Target, the transcription antitermination factor NusG from Bacteroidota: MENSDKNWYVIYTKPRAEKKTAKRLNDFGIEAYCPTVKEIRVWSDRKKKIDKPVLPSMIFVKISEDDRHLVFNINTVTRYLFWDKEAAKVSENEINELKASLNSKSAYQSIDFETIKIGEKIDLSKLGFKNEEGTIKNIKDNKCWIVLERLGFIIKLEA

Starting design, a 65-residue minibinder: EEFPVLDLPAGSSEEAKSKVFQDFMKRYLEKLKKKGIGKKEIRKKFDRVSFLLFQLLIFFLFFRQ

Modelled complex:
């Protein structure tokens, strides 16, 4: 039996319960991660920083496949996110990269749009969209419009 | 065009991006419901887009200046 049989999965929570659900899962003994960003709120003449979930209604849990049902002991958990009829898995590296990025101001290079053309179909893995294909609709003023016809929406990016 | 647009403006705060994602997902879900497709297909598309937005968020965090 492998010592490391846990995987990161994605679960949905009730609205505005992301941080609370992650805390309750951790208190229950299930490792959970709710990614947050700082938000400055102004009340009267005061500024206050709060931690706001960056992905609405979505948090991550590290749990074995056999124990996946245990997340439902927390009543603000709604369901697992499914990808191609299976619960979506996130690699440890992807979780660590997200944690590092949200805690750091480290800069990375911008997307280079010089090598793509209008009408070109591209594998969206360069944008993090694995197993999806987009069509370049327009490139103008350092902006790029990509149509995801299978899913029915457009991504507008700026370099 | 009928397709909803996920507009990721340059220089926006992470809070603003979170709100953009939330508002987009609401509009996307409403558009799917109006197409009259079944609940199972709506759930499948919603999950796929939600996961791709997570991956897009990671991508943008690694490519910001």
């Amino acid at each position: 039996m492998e010592n490391s049989d846990k995987n990161w999965y994605v679960i949905y929570t009730k609205p505005r319960a992301e941080k609370k659900t992650a805390k309750r899962l951790n208190d229950f003994g299930i490792e959970a991660y709710c990614p947050t960003v700082k938000e400055i709120r102004v009340w009267s003449d005061r500024k206050k920083k709060i931690d706001k979930p960056v992905l609405p209604s979505m948090i991550f849990v590290k749990i074995s496949e056999d124990d996946r049902h245990l997340v439902f002991n927390i009543n603000t958990v709604t369901r697992y996110l499914f990808w191609d009829k299976e619960a979506a898995k996130v690699s440890e590296n992807e979780i660590n990269e997200l944690k590092a990025s949200l805690n750091s101001k480290s800069a990375y290079q911008s997307i280079d749009f010089e090598t793509i053309k209008i009408g070109e179909k591209i594998d969206l893995s360069k944008l993090g969209f694995k197993n999806e294909e987009g069509t370049i609709k327009n490139i103008k003023d350092n902006k790029c419009w990509i149509v995801l016809e299978r899913l029915g929406f457009i991504i507008k990016l700026e370099a | 065009e009928e397709f909803p647009v996920l507009d990721l403006p340059a220089g926006s705060s992470e809070e603003a991006k979170s709100k953009v994602f939330q508002d987009f997902m609401k509009r996307y879900l409403e558009k799917l419901k109006k197409k009259g497709i079944g609940k199972k297909e709506i759930r499948k598309k919603f999950d796929r887009v939600s996961f791709l937005l997570f991956q897009l968020l990671i991508f943008f965090l690694f490519f910001r200046q």

The binder began with its N-terminal loop along the target strand spanning Phe153 to Glu158, hydrogen-bonded backbone to backbone with Ile154 and Lys156. Its second helix lay across a largely hydrophobic target surface that included Leu55, Phe60, Trp83, Leu98 and Phe129, while its first helix reached target Pro56 and Phe153.

All structures and effects described here were computed, with each predicted complex judged at its interface, and none was measured. Every mutant was made from and compared with the template, meaning the best design up to that point.

## Mutant 1: F24W

The F24W mutant's predicted affinity was far lower than the template's. Binder Phe24, in the first helix, had packed against target Phe153, and with tryptophan there the complex could not be modelled reliably. The larger indole may not have fitted a space suited to a phenyl ring.

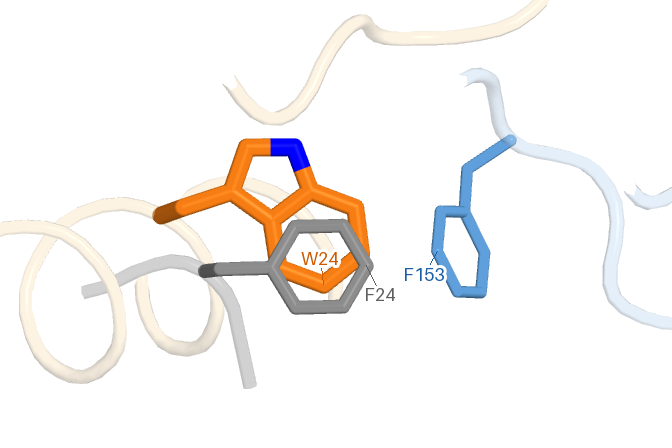
F24W beside target Phe153, with the old side chain in gray, the new one in orange and target residues in blue. Only one of the repeated predictions is pictured each time, with dashes for its possible hydrogen bonds; the description keeps to bonds found in a majority of the models.

## Mutant 2: F3L/P4K/L56F

For this binder, F3L/P4K/L56F severely hindered predicted binding. Binder Phe3 had covered target Val147, Glu149 and Gly152 through Ile154, Pro4 had rested on target Phe153, and Leu56 had met target Phe129. No dependable placement emerged. A smaller anchor and a more flexible neighbor could have loosened the loop, but the swap in the helix may also have contributed.

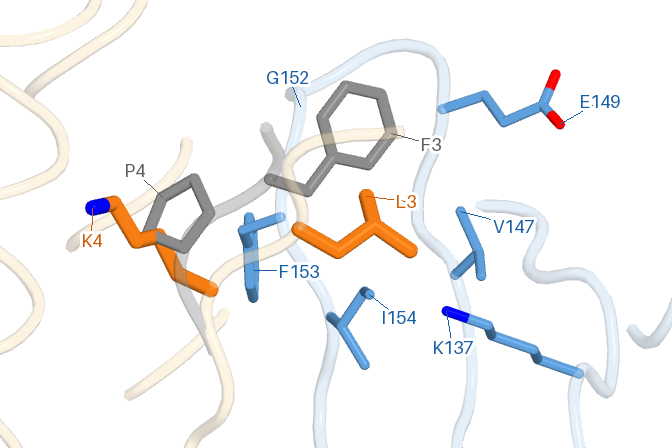
F3L and P4K laid onto the template's pose, near target Val147, Glu149, Phe153 and Ile154.

## Mutant 3: P4S/L6V/F54Y

The binder with P4S/L6V/F54Y was predicted to be a much weaker hit than the template. Binder Pro4 and Leu6 had supplied the backbone pairing with the target strand, while Phe54 had sat among target Leu55, Phe60, Val90 and Leu98. The mutant's position was too uncertain to read contacts from. Burying a hydroxyl in that greasy pocket could be costly, as could disturbing the loop.

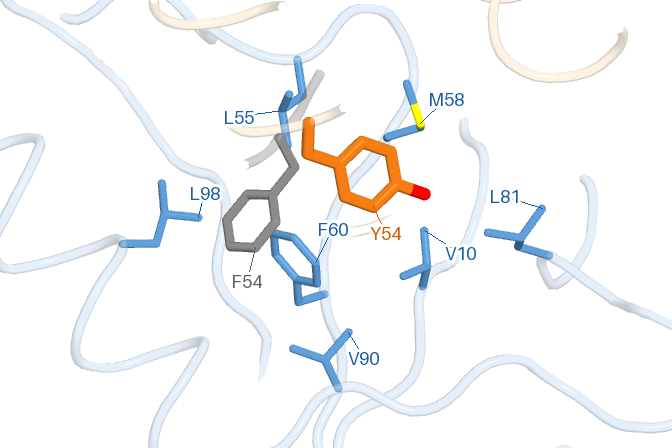
F54Y among target Leu55, Phe60, Val90 and Leu98.

## Mutant 4: E1S/F51Y/F54V

E1S/F51Y/F54V produced modelled binding about equivalent to the template's. Binder position 1 made no lasting contact either way. Tyr51 gave up the phenylalanine's contacts with target Val10, Trp83 and Val90, but reached Phe129 and hydrogen-bonded to the Lys89 backbone. The smaller Val54 kept target Leu55 and Phe60 while losing Val90 and Leu98. Gains and losses may have cancelled, and the swaps were not kept.

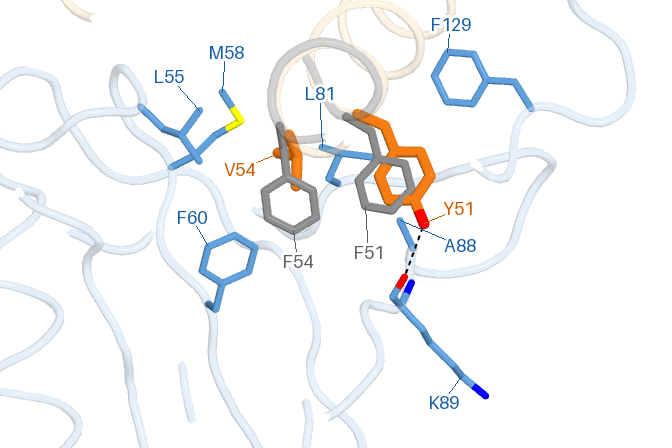
F51Y and F54V with target Leu55, Phe60, Leu81, Lys89 and Phe129.

## Mutant 5: L8Q/E14F/F24L

Here L8Q/E14F/F24L sharply lowered predicted binding. Binder Leu8 had packed on target Leu157, Glu14 on Val37 and Phe24 on Phe153. The mutant found no convincing binding mode. This was another setback involving position 24, now with a smaller side chain, though the polar Gln8 or bulky Phe14 could equally have been responsible.

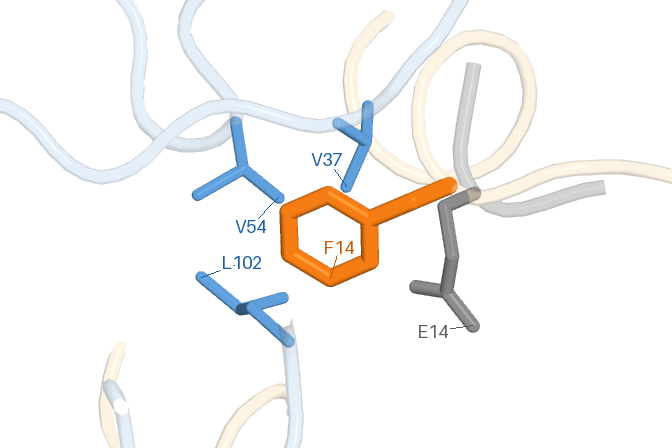
E14F laid onto the template's pose, near target Val37, Val54 and Leu102.

## Mutant 6: V5P

With V5P, the binder's expected affinity fell. Binder Val5 had leaned on target Ile154, between the residues that paired with the target's backbone. Proline restricts backbone geometry and may have bent this stretch out of register, although the modelled complex was too doubtful to show it.

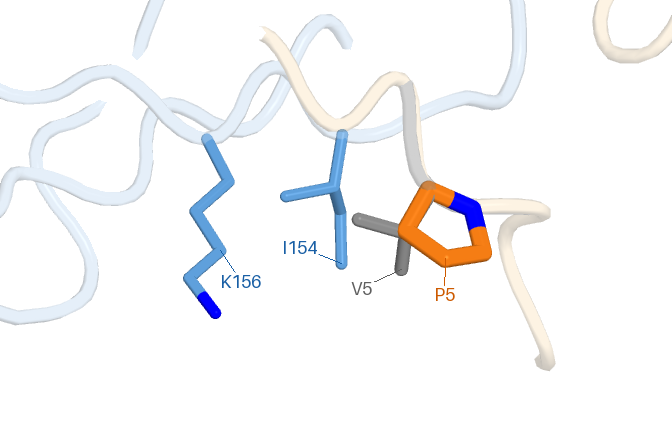
V5P laid onto the template's pose, beside target Ile154 and Lys156.

## Mutant 7: F46K/S50T/L61W

The F46K/S50T/L61W mutant's computed affinity was far higher than the template's. Binder Phe46 and Ser50 had both engaged target Tyr12. In a shifted pose, Lys46 lay against target Trp83 and formed a salt bridge with Glu86, while Thr50 packed on and hydrogen-bonded to Trp83. Trp61 lost the leucine's contact with target Ser101 and found no steady partner.

The first helix moved too. It lost contacts with target Val37, Glu39 and Pro53, but binder Phe21 and Gln22 reached Trp83, and Gln22 bonded to the target's Phe82 backbone. Enclosing Trp83 with both helices plausibly explained the gain, though no single swap could be credited. This mutant became the template.

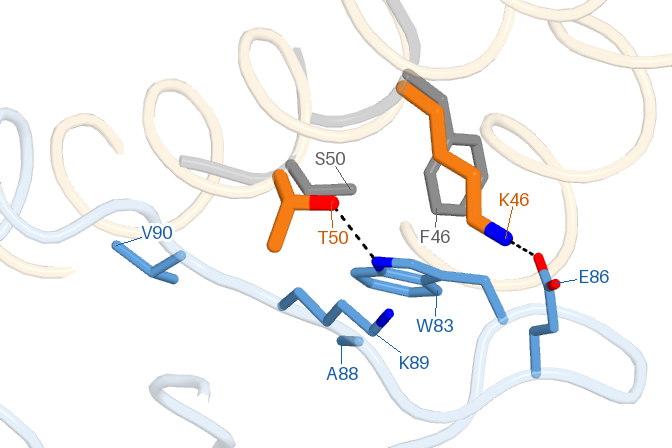
S50T and F46K near target Trp83 and Glu86, with the old binder laid onto the new pose.

## Mutant 8: F3M/E14K/F51I

For this binder, F3M/E14K/F51I was predicted to hinder binding greatly. Met3 kept most of the phenylalanine's partners except target Glu149, and Lys14 went from grazing target Pro56 to contacting Val37 and Leu102. Binder Phe51 had by now settled against target Glu94, Glu97 and Leu98, whereas Ile51 sat by Val10, Leu81 and Trp83. The pose moved, undoing the binder's Phe21 contact with target Trp83 and its Gln22 hydrogen bond, which may have outweighed the additions.

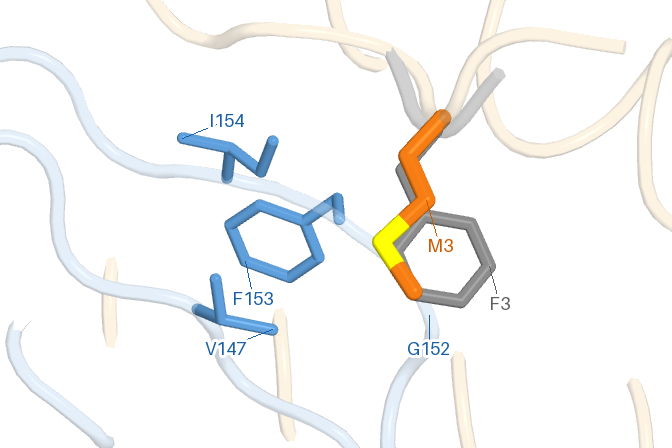
F3M near target Val147, Gly152, Phe153 and Ile154, with the old binder laid onto the new pose.

## Mutant 9: F62I

The binder with F62I was modelled as a stronger hit than the template. Binder Phe62, near the end of the second helix, had occupied target Val37, Lys52 and Val54. Ile62 packed on target Tyr108 instead, and binder Trp61 took over the vacated patch, while Phe59 lost target Gln109 and Ser110. The smaller side chain apparently made room for its neighbor's indole. F62I joined the template.

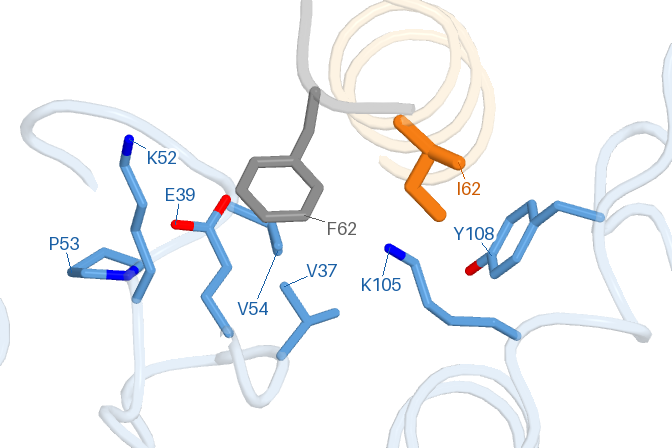
F62I with target Val37, Lys52, Val54 and Tyr108.

## Mutant 10: Q22M/Q55M/R64K

Q22M/Q55M/R64K produced much looser predicted binding than the template. Met22 still touched target Trp83, but could not replace the glutamine's bond to the Phe82 backbone. Met55 added packing on target Leu98 and Leu127 while forfeiting hydrogen bonds to Tyr108 and the Gly128 backbone. Lys64, unlike the arginine, bonded to the target's C-terminal backbone, and binder Trp61 lost target Val37 and Lys52. The glutamines' hydrogen bonds may have been worth more than the new contacts.

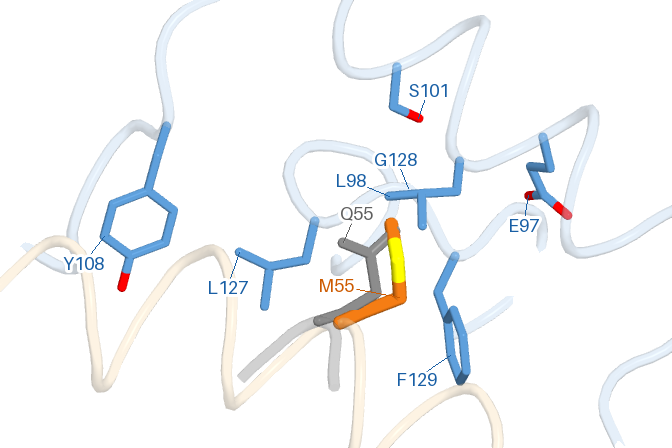
Q55M among target Leu98, Tyr108, Leu127, Gly128 and Phe129.

## Mutant 11: R64Q

Here R64Q kept predicted binding about steady. Neither arginine nor glutamine at this position in the binder's tail held on to the target, so removing the charge probably mattered little. The template kept Arg64.

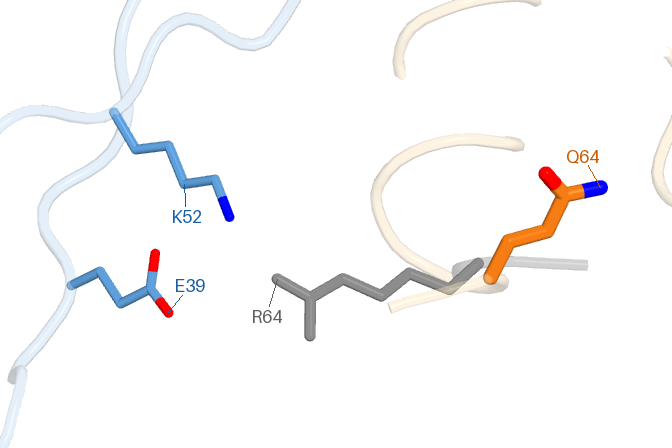
R64Q near target Glu39 and Lys52.

## Mutant 12: L6Y/F51L/L52F

Once the binder carried L6Y/F51L/L52F, its expected affinity fell steeply. Tyr6 preserved the backbone pairing. Leu51 lost target Val90 and Leu98 and picked up Phe129, while Phe52 left target Glu132 and reached Leu124, Leu148, Phe153 and Ile155. Meanwhile binder Gln22 and Leu53 stopped packing on target Trp83, and Phe54 lost target Leu81. Rearranging the middle of the helix may have pulled it away from that side of the site.

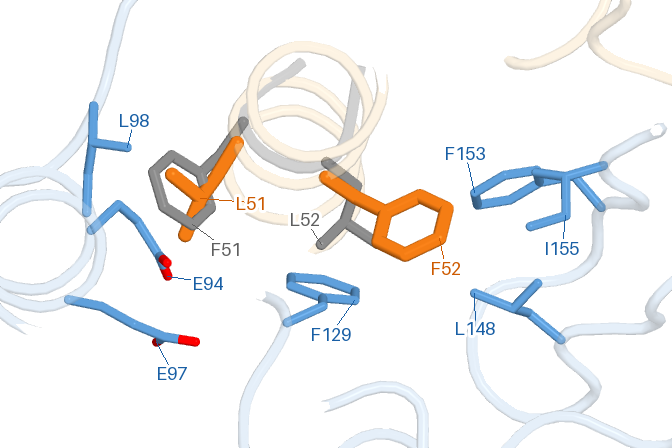
L52F and F51L with target Glu94, Glu97, Phe129, Leu148 and Ile155.

## Mutant 13: L8I/P9N/D47R

The L8I/P9N/D47R mutant's predicted affinity was about the same as the template's. Binder Leu8 and Asp47 had only brushed the target, and Pro9 had no regular partner. Ile8 and Asn9 extended the loop's contact along target Lys156 to Glu158. Arg47 packed on target Lys89 and Val90, but brought positive charges together. That repulsion, and binder Trp61 losing target Val37 and Lys52, may have offset the gains. The template stayed unchanged.

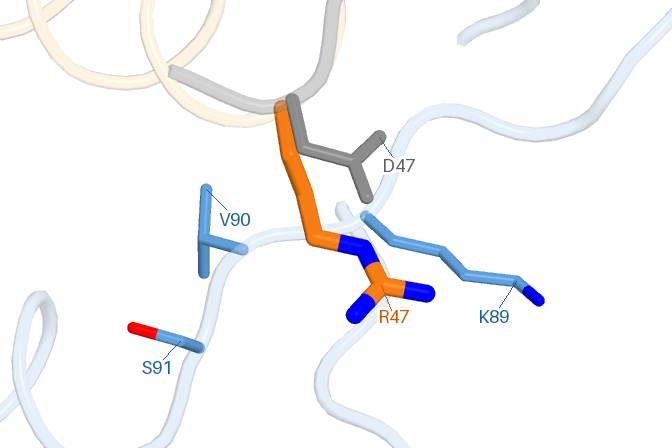
D47R beside target Lys89, Val90 and Ser91.

## Mutant 14: L8I

For this binder, L8I alone was essentially binding-neutral in the predictions. Leucine had skimmed target Lys156, and isoleucine made no persistent contact, so its strand pairing in the previous mutant apparently depended on the accompanying swaps. A new salt bridge from binder Lys33 to target Asp84 brought no clear benefit, and Leu8 stayed.

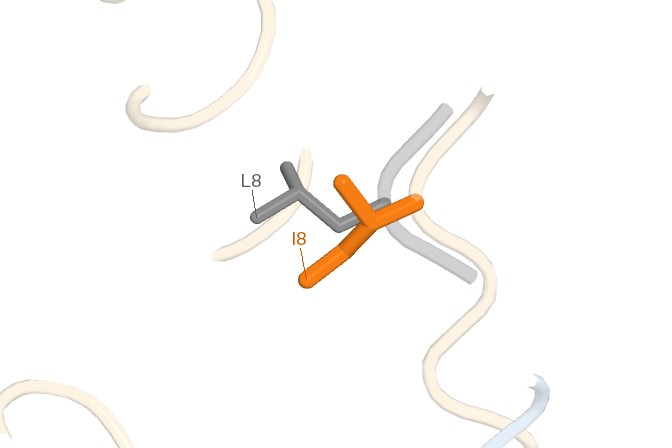
L8I, with no target residue close enough to be drawn.

## Mutant 15: L52I

The binder with L52I was a far weaker predicted hit than the template. Binder Leu52 had touched target Phe129 and Glu132, and isoleucine kept only Phe129. The pose shifted, detaching binder Phe21 and Gln22 from target Trp83 and bringing binder Glu15 near the like-charged target Glu39. Since these isomers differ only in branching, the position probably demanded a precise shape.

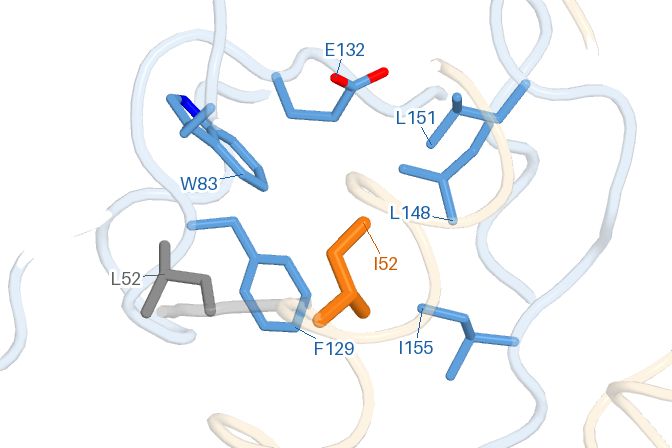
L52I with target Trp83, Phe129, Glu132 and Leu151.

## Mutant 16: A10Y/Y28H/D47N

A10Y/Y28H/D47N produced far looser computed binding than the template. Binder Ala10 and Asp47 had been marginal contacts, whereas Tyr28 had packed on target Leu151 and Phe153 and hydrogen-bonded to the Leu151 backbone. No trustworthy complex resulted. The shorter histidine might have failed to reach that backbone, but its effect could not be separated from the other swaps.

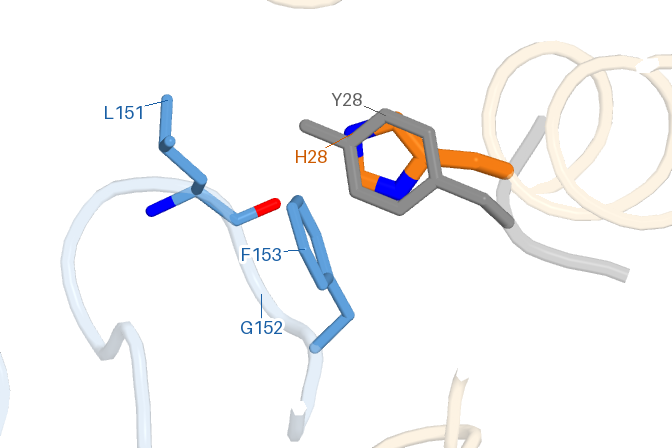
Y28H beside target Leu151, Gly152 and Phe153.

## Mutant 17: F51W

Here F51W lowered predicted binding by a wide margin. Binder Phe51 had fitted against target Val90, Glu94, Glu97 and Leu98, while tryptophan kept only Val90 and met Trp83. The pose shifted, and binder Phe21 and Gln22 again lost their hold on target Trp83. The indole was probably unable to sit where the phenyl ring had.

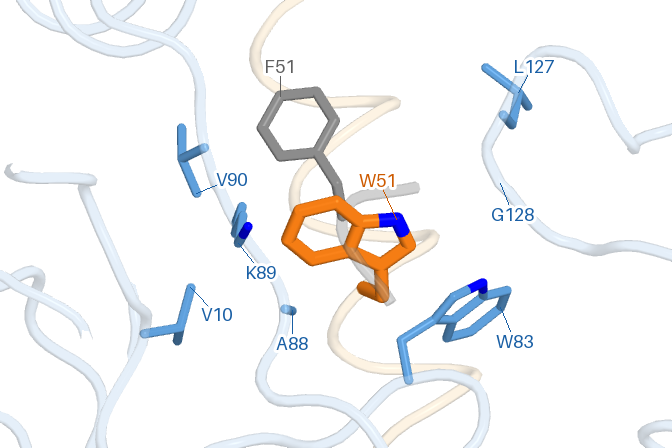
F51W among target Val10, Trp83, Ala88 and Val90.

## What the predictions favored

The best design was mutant 9, carrying F46K/S50T/L61W/F62I, with a confidently modelled interface and far better predicted binding than the start.

Final sequence: EEFPVLDLPAGSSEEAKSKVFQDFMKRYLEKLKKKGIGKKEIRKKKDRVTFLLFQLLIFFWIFRQ

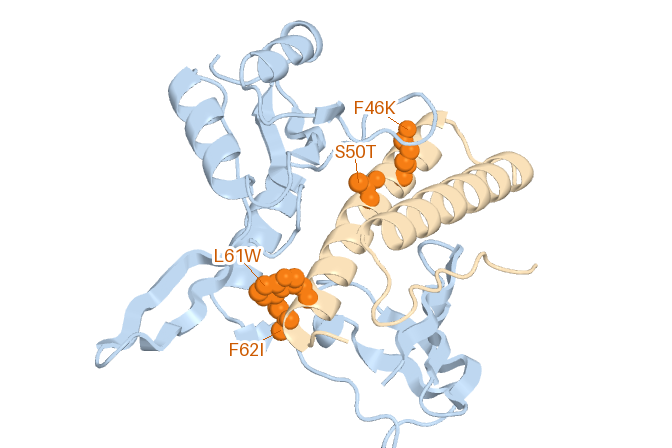
The final complex, with the target in pale blue, the binder in pale orange and side chains differing from the start as orange spheres.

The predictions favored surrounding target Trp83 with binder Phe21, Gln22, Met25, Lys46, Thr50 and Leu53. This combined hydrophobic cover with hydrogen bonds from Gln22 and Thr50 and a salt bridge from Lys46 to target Glu86. Every mutant reported to lose part of that arrangement fared much worse.

Along the target strand, they favored an extended binder loop, with Pro4 and Leu6 pairing to the backbone and aromatic Phe3, Phe24 and Tyr28 around target Phe153. In the binder's second helix, the preferred set was Phe51 against target Leu98, Leu52 against Phe129, a hydrophobic residue at 54 by Leu55 and Phe60, and polar Gln55 bonding to Tyr108 and Gly128. At that helix's end, the smaller Ile62 suited target Tyr108 and left the Val37 patch to binder Trp61.

Binder positions 8 and 64 tolerated the single swaps tried. The clearest things to avoid, each predicted to weaken binding on its own, were tryptophan at 24 or 51, proline at 5 and isoleucine at 52.